# Side-chain substitutions in a minibinder against an actinomycete SUKH-3 protein

The target is a SUKH-3 domain-containing protein from Actinomycetes.

Target sequence: MDLDVSSESRAALAAQGWTKDRSVDVSALIGRLEAVGFRVDDWMRGVLGSLVGIRVSPVNEDGVNFQNGDPFVVDPLAIGVRHFSEARELQDRFKVTFCPLGWWLCRSHVYFSTEGPVVASLPGVIWHVGSTLSEAIDMMLLGNRPLVRLLSEDGMESRDF

Starting binder sequence: MISKEELKSRMKRLFEHLGDDDEEELEEFFKFVDDEENYEKREEKFYELVGKLMRRYARRRRR

Predicted starting complex, target first:
Amino acid sequence: MDLDVSSESRAALAAQGWTKDRSVDVSALIGRLEAVGFRVDDWMRGVLGSLVGIRVSPVNEDGVNFQNGDPFVVDPLAIGVRHFSEARELQDRFKVTFCPLGWWLCRSHVYFSTEGPVVASLPGVIWHVGSTLSEAIDMMLLGNRPLVRLLSEDGMESRDF
Amino acid sequence: MISKEELKSRMKRLFEHLGDDDEEELEEFFKFVDDEENYEKREEKFYELVGKLMRRYARRRRR
Repeated sequence: MDLDVSSESRAALAAQGWTKDRSVDVSALIGRLEAVGFRVDDWMRGVLGSLVGIRVSPVNEDGVNFQNGDPFVVDPLAIGVRHFSEARELQDRFKVTFCPLGWWLCRSHVYFSTEGPVVASLPGVIWHVGSTLSEAIDMMLLGNRPLVRLLSEDGMESRDF
Repeated sequence: MISKEELKSRMKRLFEHLGDDDEEELEEFFKFVDDEENYEKREEKFYELVGKLMRRYARRRRR
């Protein structure tokens, strides 16, 4: 699966063994996600097959926009199995179907969608990571935009998101 | 606007999630949020503390 990421992000992924032809068998992983209630479509399956097991440290830990020493870690089972209720609330809020992706900044739980939106969730904090998967990967690896916090139900409509 | 009870619950869970044990700072946040004169500043204060916790967490992970 080719990702429309920046050349800098592509190099960081490649340094961890990623290629556009990477395809890990994720059938068992998807079976476990579906058993807890996630719906994983064919595109999401392709994304997971391309990325699962990838761990990429941020290119710049002391970025202008925010400090990040946490790797982007693709481990959907580590978060998805225990957090389906979190994911369901996010799906209702954003009107999309989310699939767990892994961990990011401050061990936030990253969810991605076929509709495009990617969010990172902590207790009481939701970040908009990107409007597409590729944009979100650039954000997580490069810190190339300020963090956009999604507030409570009331605050969400007043954000740039 | 998020209720003060919800803000306090979220901050407590965030301290636990990040493994932050500064109970004095958490209590100071509770007092700030409980003060009705701070009503309009509660969310701003919440996110300021989030940023501080994130920086403190990043320092603890340094080797």

All structures and binding effects described here are computed, and none is measured.

## 1. F46L+Y47M+M54L

The interface of the binder carrying F46L+Y47M+M54L is predicted to be about as good as that of the baseline, the starting design. These helix 3 residues originally pack against the target: F46 on G124, Y47 on R149, and M54 on L105, C106 and W127. The replacements are all hydrophobic, which may explain the tolerance, although their placement is uncertain. None is retained.

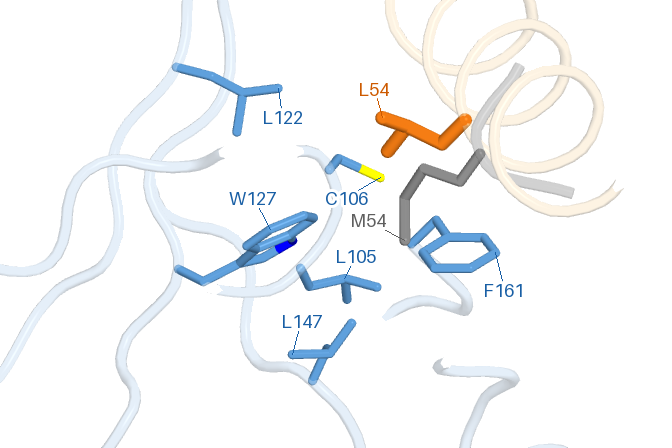
M54L is shown near target L105, C106 and W127, with the old side chain in gray, the new one in orange and target residues in blue. In every panel, a dashed line is a polar contact in that particular model; the text counts only contacts that most of the models share.

## 2. R13Y+H17L

Under R13Y+H17L, the interface is expected to weaken. In binder helix 1, R13 rests on target P123, while H17 hydrogen-bonds to the backbone of target C106 and R107. No reliable pose emerges, but leucine's side chain cannot form such bonds, a plausible cost alongside any effect of R13Y.

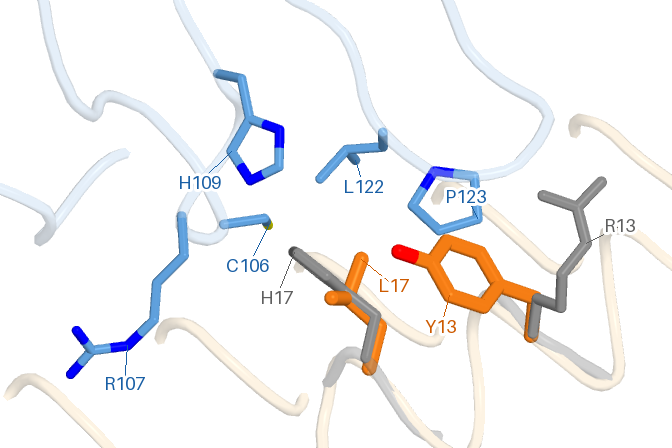
R13Y+H17L is overlaid on the baseline pose beside target C106, R107 and P123.

## 3. M1Y+H17D

The predicted affinity of M1Y+H17D falls behind the baseline. Binder M1, in a loop, only grazes target D154, whereas H17 also packs on target R107, L122 and P123. The new contacts are unresolved. Aspartate is polar but lacks histidine's ring and hydrogen-bond donor, so polarity alone may be insufficient here.

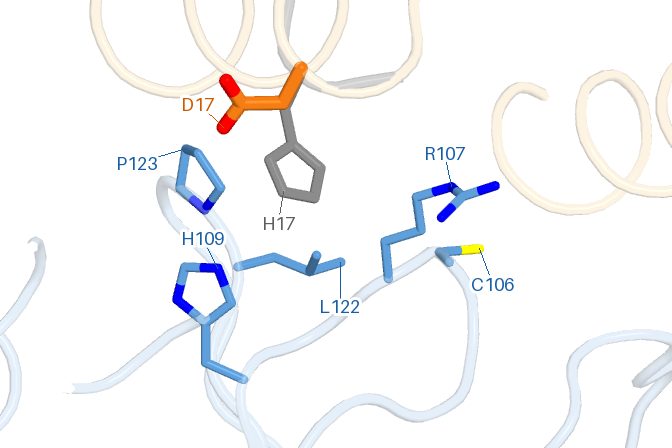
H17D is overlaid on the baseline pose among target C106, R107, L122 and P123.

## 4. L14S

The L14S variant is predicted to lose affinity. Binder L14, in helix 1, packs against target L122. Although the variant cannot be positioned reliably, a small, polar serine probably leaves this hydrophobic contact unfilled.

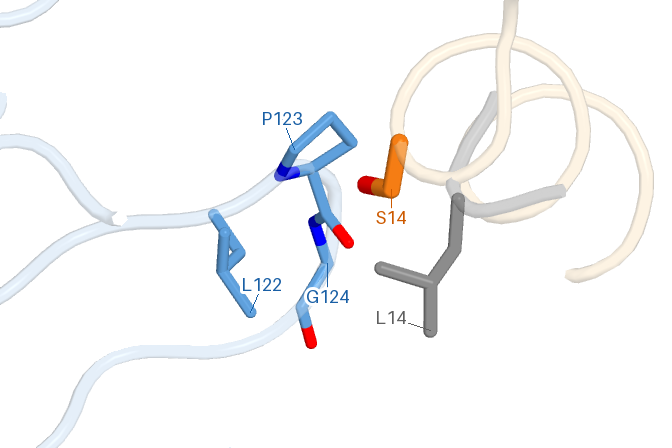
L14S is superimposed on the baseline pose near target L122, P123 and G124.

## 5. F46A+Y47H+M54H

All told, F46A+Y47H+M54H is modelled to bind more weakly, and its pose is uncertain. Unlike design 1, it strips most of the side chain from binder position 46 and puts polar rings at 47 and 54, the latter formerly against target L105, C106 and W127. The comparison suggests that this face of helix 3 needs hydrophobic bulk, without showing which position matters most.

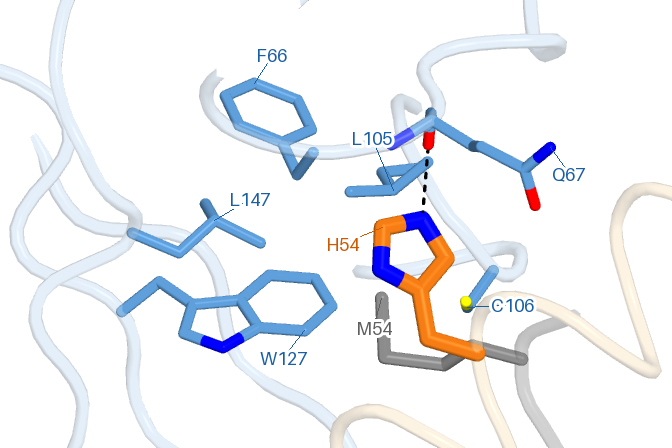
M54H is shown with target L105, C106 and W127.

## 6. L18I

L18I is predicted to weaken binding. Binder L18, in helix 1, packs on target C106, and the isoleucine's contacts cannot be established. Since the two residues are isomers, shape is the likely issue: isoleucine branches next to the backbone and suits a helix less well.

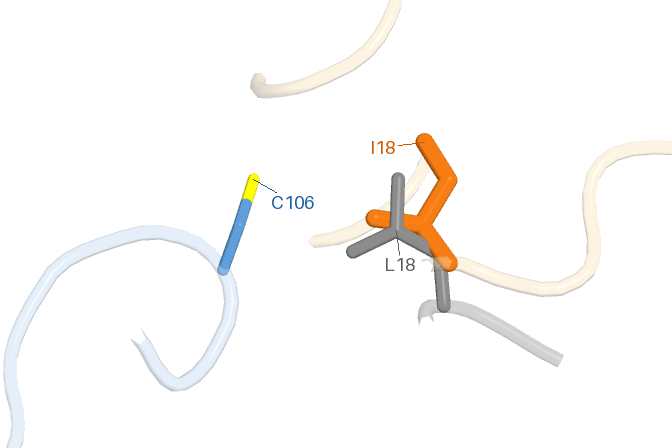
L18I is shown beside target C106.

## 7. R10T+V50I

The interface of R10T+V50I is likely to be poorer than the baseline's. Binder R10, in helix 1, lies on target G124, and V50, in helix 3, on target V125. One side chain shortens as the other grows, but without a dependable pose the contacts do not explain the loss.

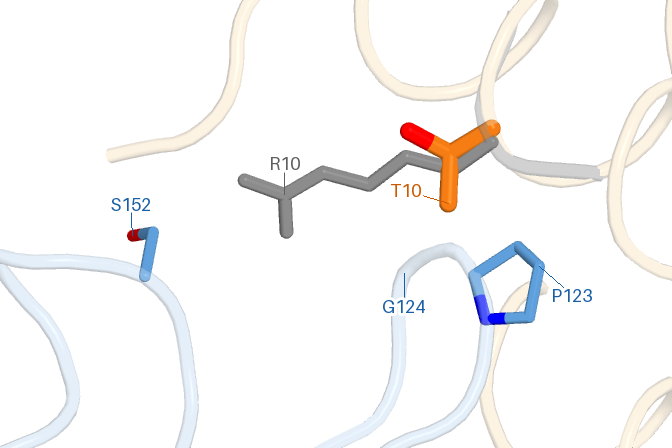
R10T is overlaid on the baseline pose near target P123, G124 and S152.

## 8. R13L+L18E+E43Y

With R13L+L18E+E43Y, a weaker interface is expected. Binder R13 and L18 originally touch target P123 and C106 respectively, while E43, in helix 3, has no lasting contact. The new arrangement is unclear. A charge in place of leucine's nonpolar packing could be costly, though the other substitutions may contribute.

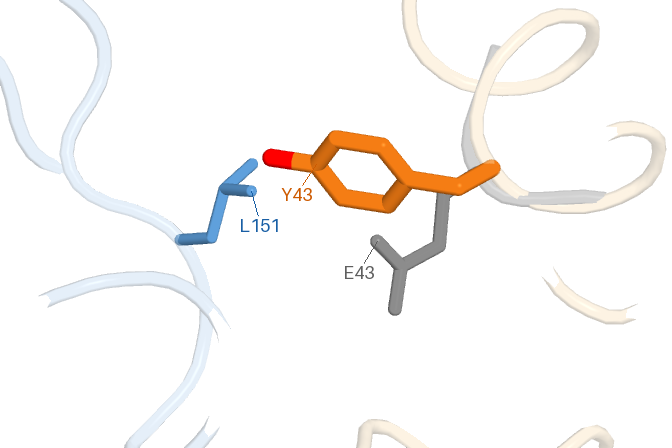
E43Y is superimposed on the baseline pose next to target L151.

## 9. R10E+R55Q+Y57K

In predicted affinity, R10E+R55Q+Y57K trails the baseline. It reverses the binder's charge beside target G124, alters R55, which merely brushes target Q67, and removes the Y57 ring from target D70 and C106. Lost aromatic packing is one possible cause, but no trustworthy pose is available to support it.

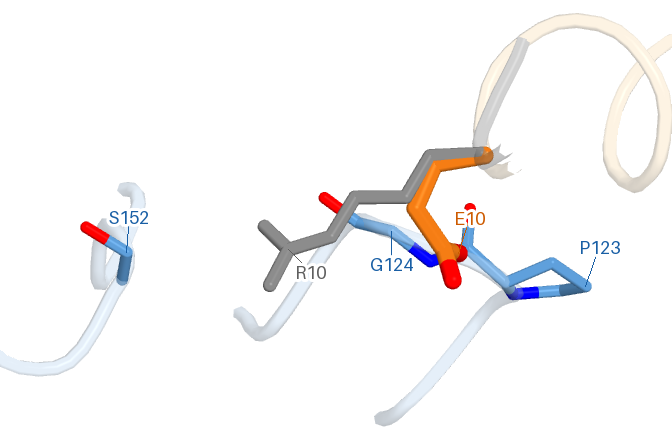
R10E is overlaid on the baseline pose beside target P123, G124 and S152.

## 10. R10I+F30E

The R10I+F30E variant is computed to lose affinity, and its placement is unreliable. Binder R10 contacts target G124, whereas F30, in helix 2, has no stable target partner. Exchanging phenylalanine for a charged residue might disturb the binder's own fold, so the loss cannot be assigned to R10I.

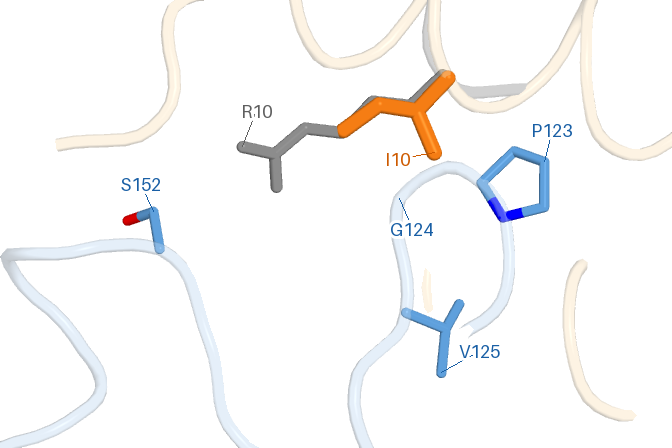
R10I is overlaid on the baseline pose near target P123, G124 and V125.

## 11. L18V

Overall, L18V is predicted to bind more weakly. Its contacts are undetermined, but valine is shorter than the leucine that reaches target C106 and, like isoleucine, branches near the backbone. Designs 6 and 11 together suggest that hydrophobicity alone is not enough at binder position 18.

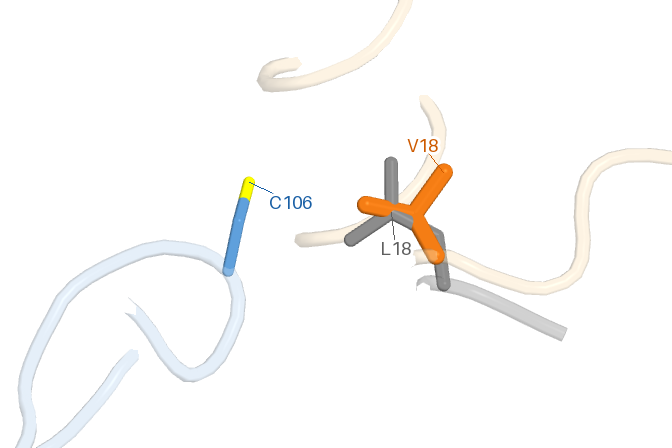
L18V is shown next to target C106.

## 12. G51Y

G51Y is predicted to strengthen binding. Binder G51, in helix 3, has no side chain and no persistent contact, whereas tyrosine packs on target R149, R159 and F161. Its ring suits both an aromatic neighbor and the flat ends of arginines, and replacing glycine may also steady the helix. This design becomes the baseline.

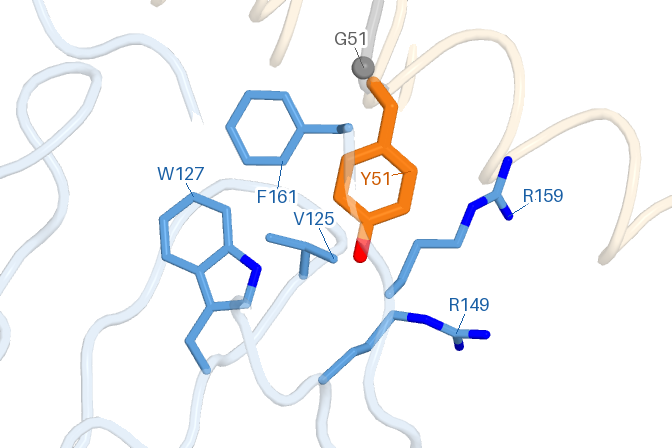
G51Y is shown with target R149, R159 and F161.

## 13. M54F+Y57K+R61Y

The interface of M54F+Y57K+R61Y is likely to be far poorer than that of the new baseline. Binder M54 fits against target L105, C106, W127 and F161, Y57 packs on target D70 and C106, and R61 forms a salt bridge with that same aspartate. No credible pose is obtained. Tyrosine cannot keep the salt bridge, and a rigid phenylalanine may fit poorly at 54, but the individual costs are inseparable.

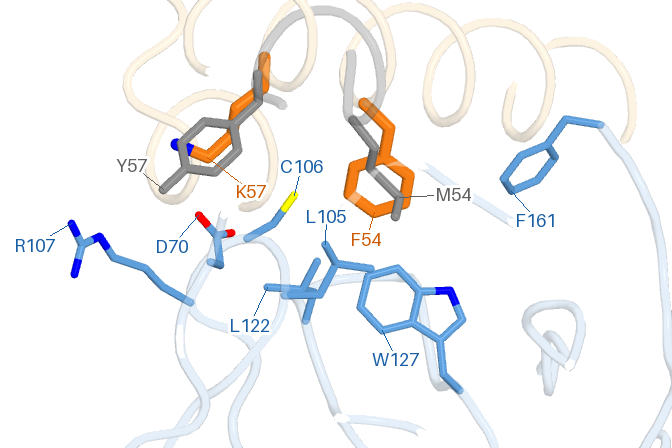
M54F+Y57K is shown among target D70, L105, C106, W127 and F161.

## 14. K12R+A58Q

Under K12R+A58Q, the interface is expected to become much stronger. Binder position 12, in helix 1, makes no sustained target contact with either residue. In helix 3, A58 scarcely reaches target Q67, but glutamine packs on target Q67 and N68 and hydrogen-bonds to D70 and the G69 backbone. Binder R61 also gains packing on target D70, while R55 leaves target F161. An amide suited to this polar loop is the likelier source of the gain, though it is not tested alone. Both substitutions enter the baseline.

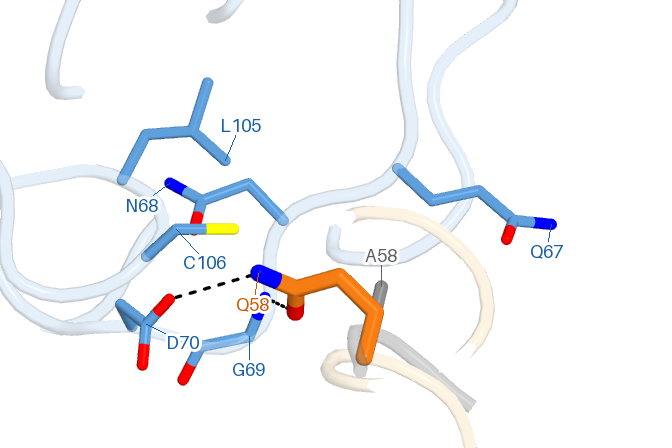
A58Q is shown against target Q67, N68, G69 and D70.

## 15. E6R+R10I+Y47W

The predicted affinity of E6R+R10I+Y47W comes out ahead of the baseline. Binder E6, in helix 1, has no stable contact, whereas arginine forms salt bridges with target D154 and E157 and hydrogen-bonds to S152 and the E153 backbone. A positive charge plausibly suits this acidic stretch. Binder I10 keeps the contact with target G124 and adds E157, while the larger ring of W47 extends packing from target V125 and R149 to L150 and L151.

The pose also shifts: binder R13 gains a hydrogen bond to the backbone of target E157, F46 leaves target G124, and Y57 loses a hydrogen bond to target D70. The credit belongs to the combination, which becomes the baseline.

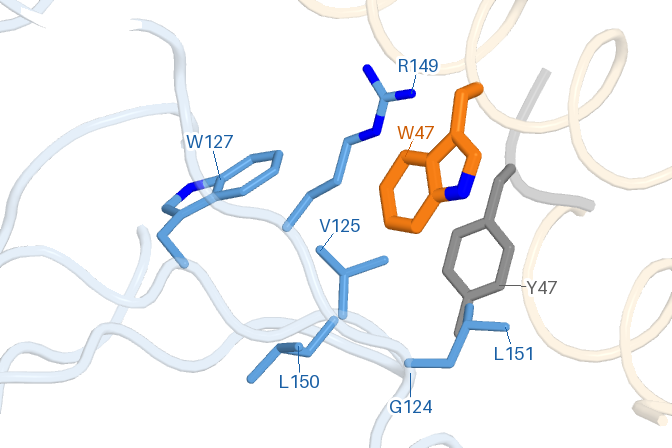
Y47W is shown with target V125, R149, L150 and L151.

## 16. L14I

The L14I variant is predicted to lose affinity. Binder L14 packs on target L122 and P123, but isoleucine only skims target P123 and V125. Binder R6, R13 and H17 each lose hydrogen bonding to the target, which new contacts from W47 and Q58 apparently do not offset. As with serine, the inferred problem is a failure to fill the space against target L122. The substitution is not retained.

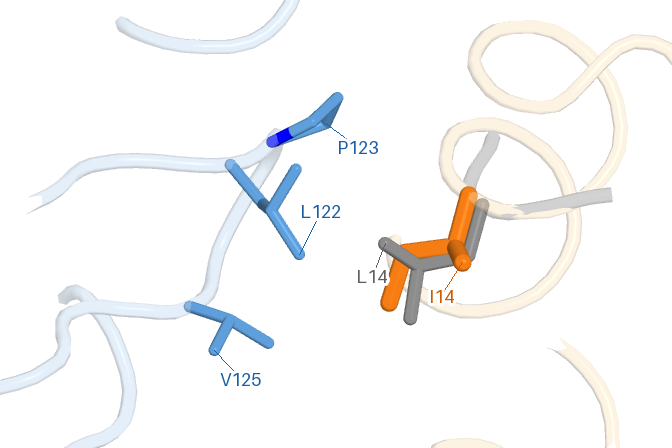
L14I is shown near target L122, P123 and V125.

## The final design and the target's preferences

Design 15 is the best overall, carrying E6R+R10I+K12R+Y47W+G51Y+A58Q. Its interface is modelled with confidence, and its predicted binding is far better than that of the starting design.

Final binder sequence: MISKERLKSIMRRLFEHLGDDDEEELEEFFKFVDDEENYEKREEKFWELVYKLMRRYQRRRRR

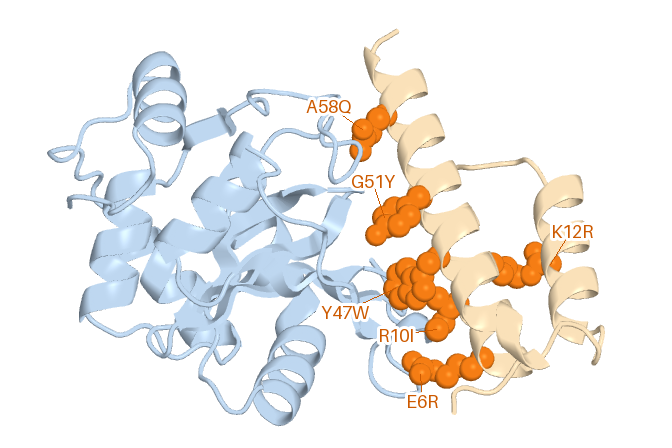
The final complex is shown with the target in pale blue, the binder in pale orange and the substituted side chains as orange spheres.

The predictions favor a hydrophobic center with polar contacts on either side. In binder helix 1, they favor leucine at 14, against target L122 and P123, and at 18, against target C106. Histidine at 17 combines ring packing with hydrogen bonds to target C106 and R107. In helix 3, they favor a flexible hydrophobic residue at 54, against target L105, C106 and W127, and large aromatics at 47 and 51, around target R149. Binder F46 and Y57 extend this packing.

On the flanks, they favor arginine at binder position 6, facing target D154 and E157, and glutamine at 58, facing the target's Q67–D70 loop. The evidence at 6, 17, 47, 54 and 58 comes from combined substitutions and is less direct than that at 14, 18 and 51.

The predictions most clearly disfavor shortening L14 or L18, or giving either a branch next to the backbone. More tentatively, they argue against replacing H17, placing polar or rigid rings at 54, and exchanging Y57 for lysine.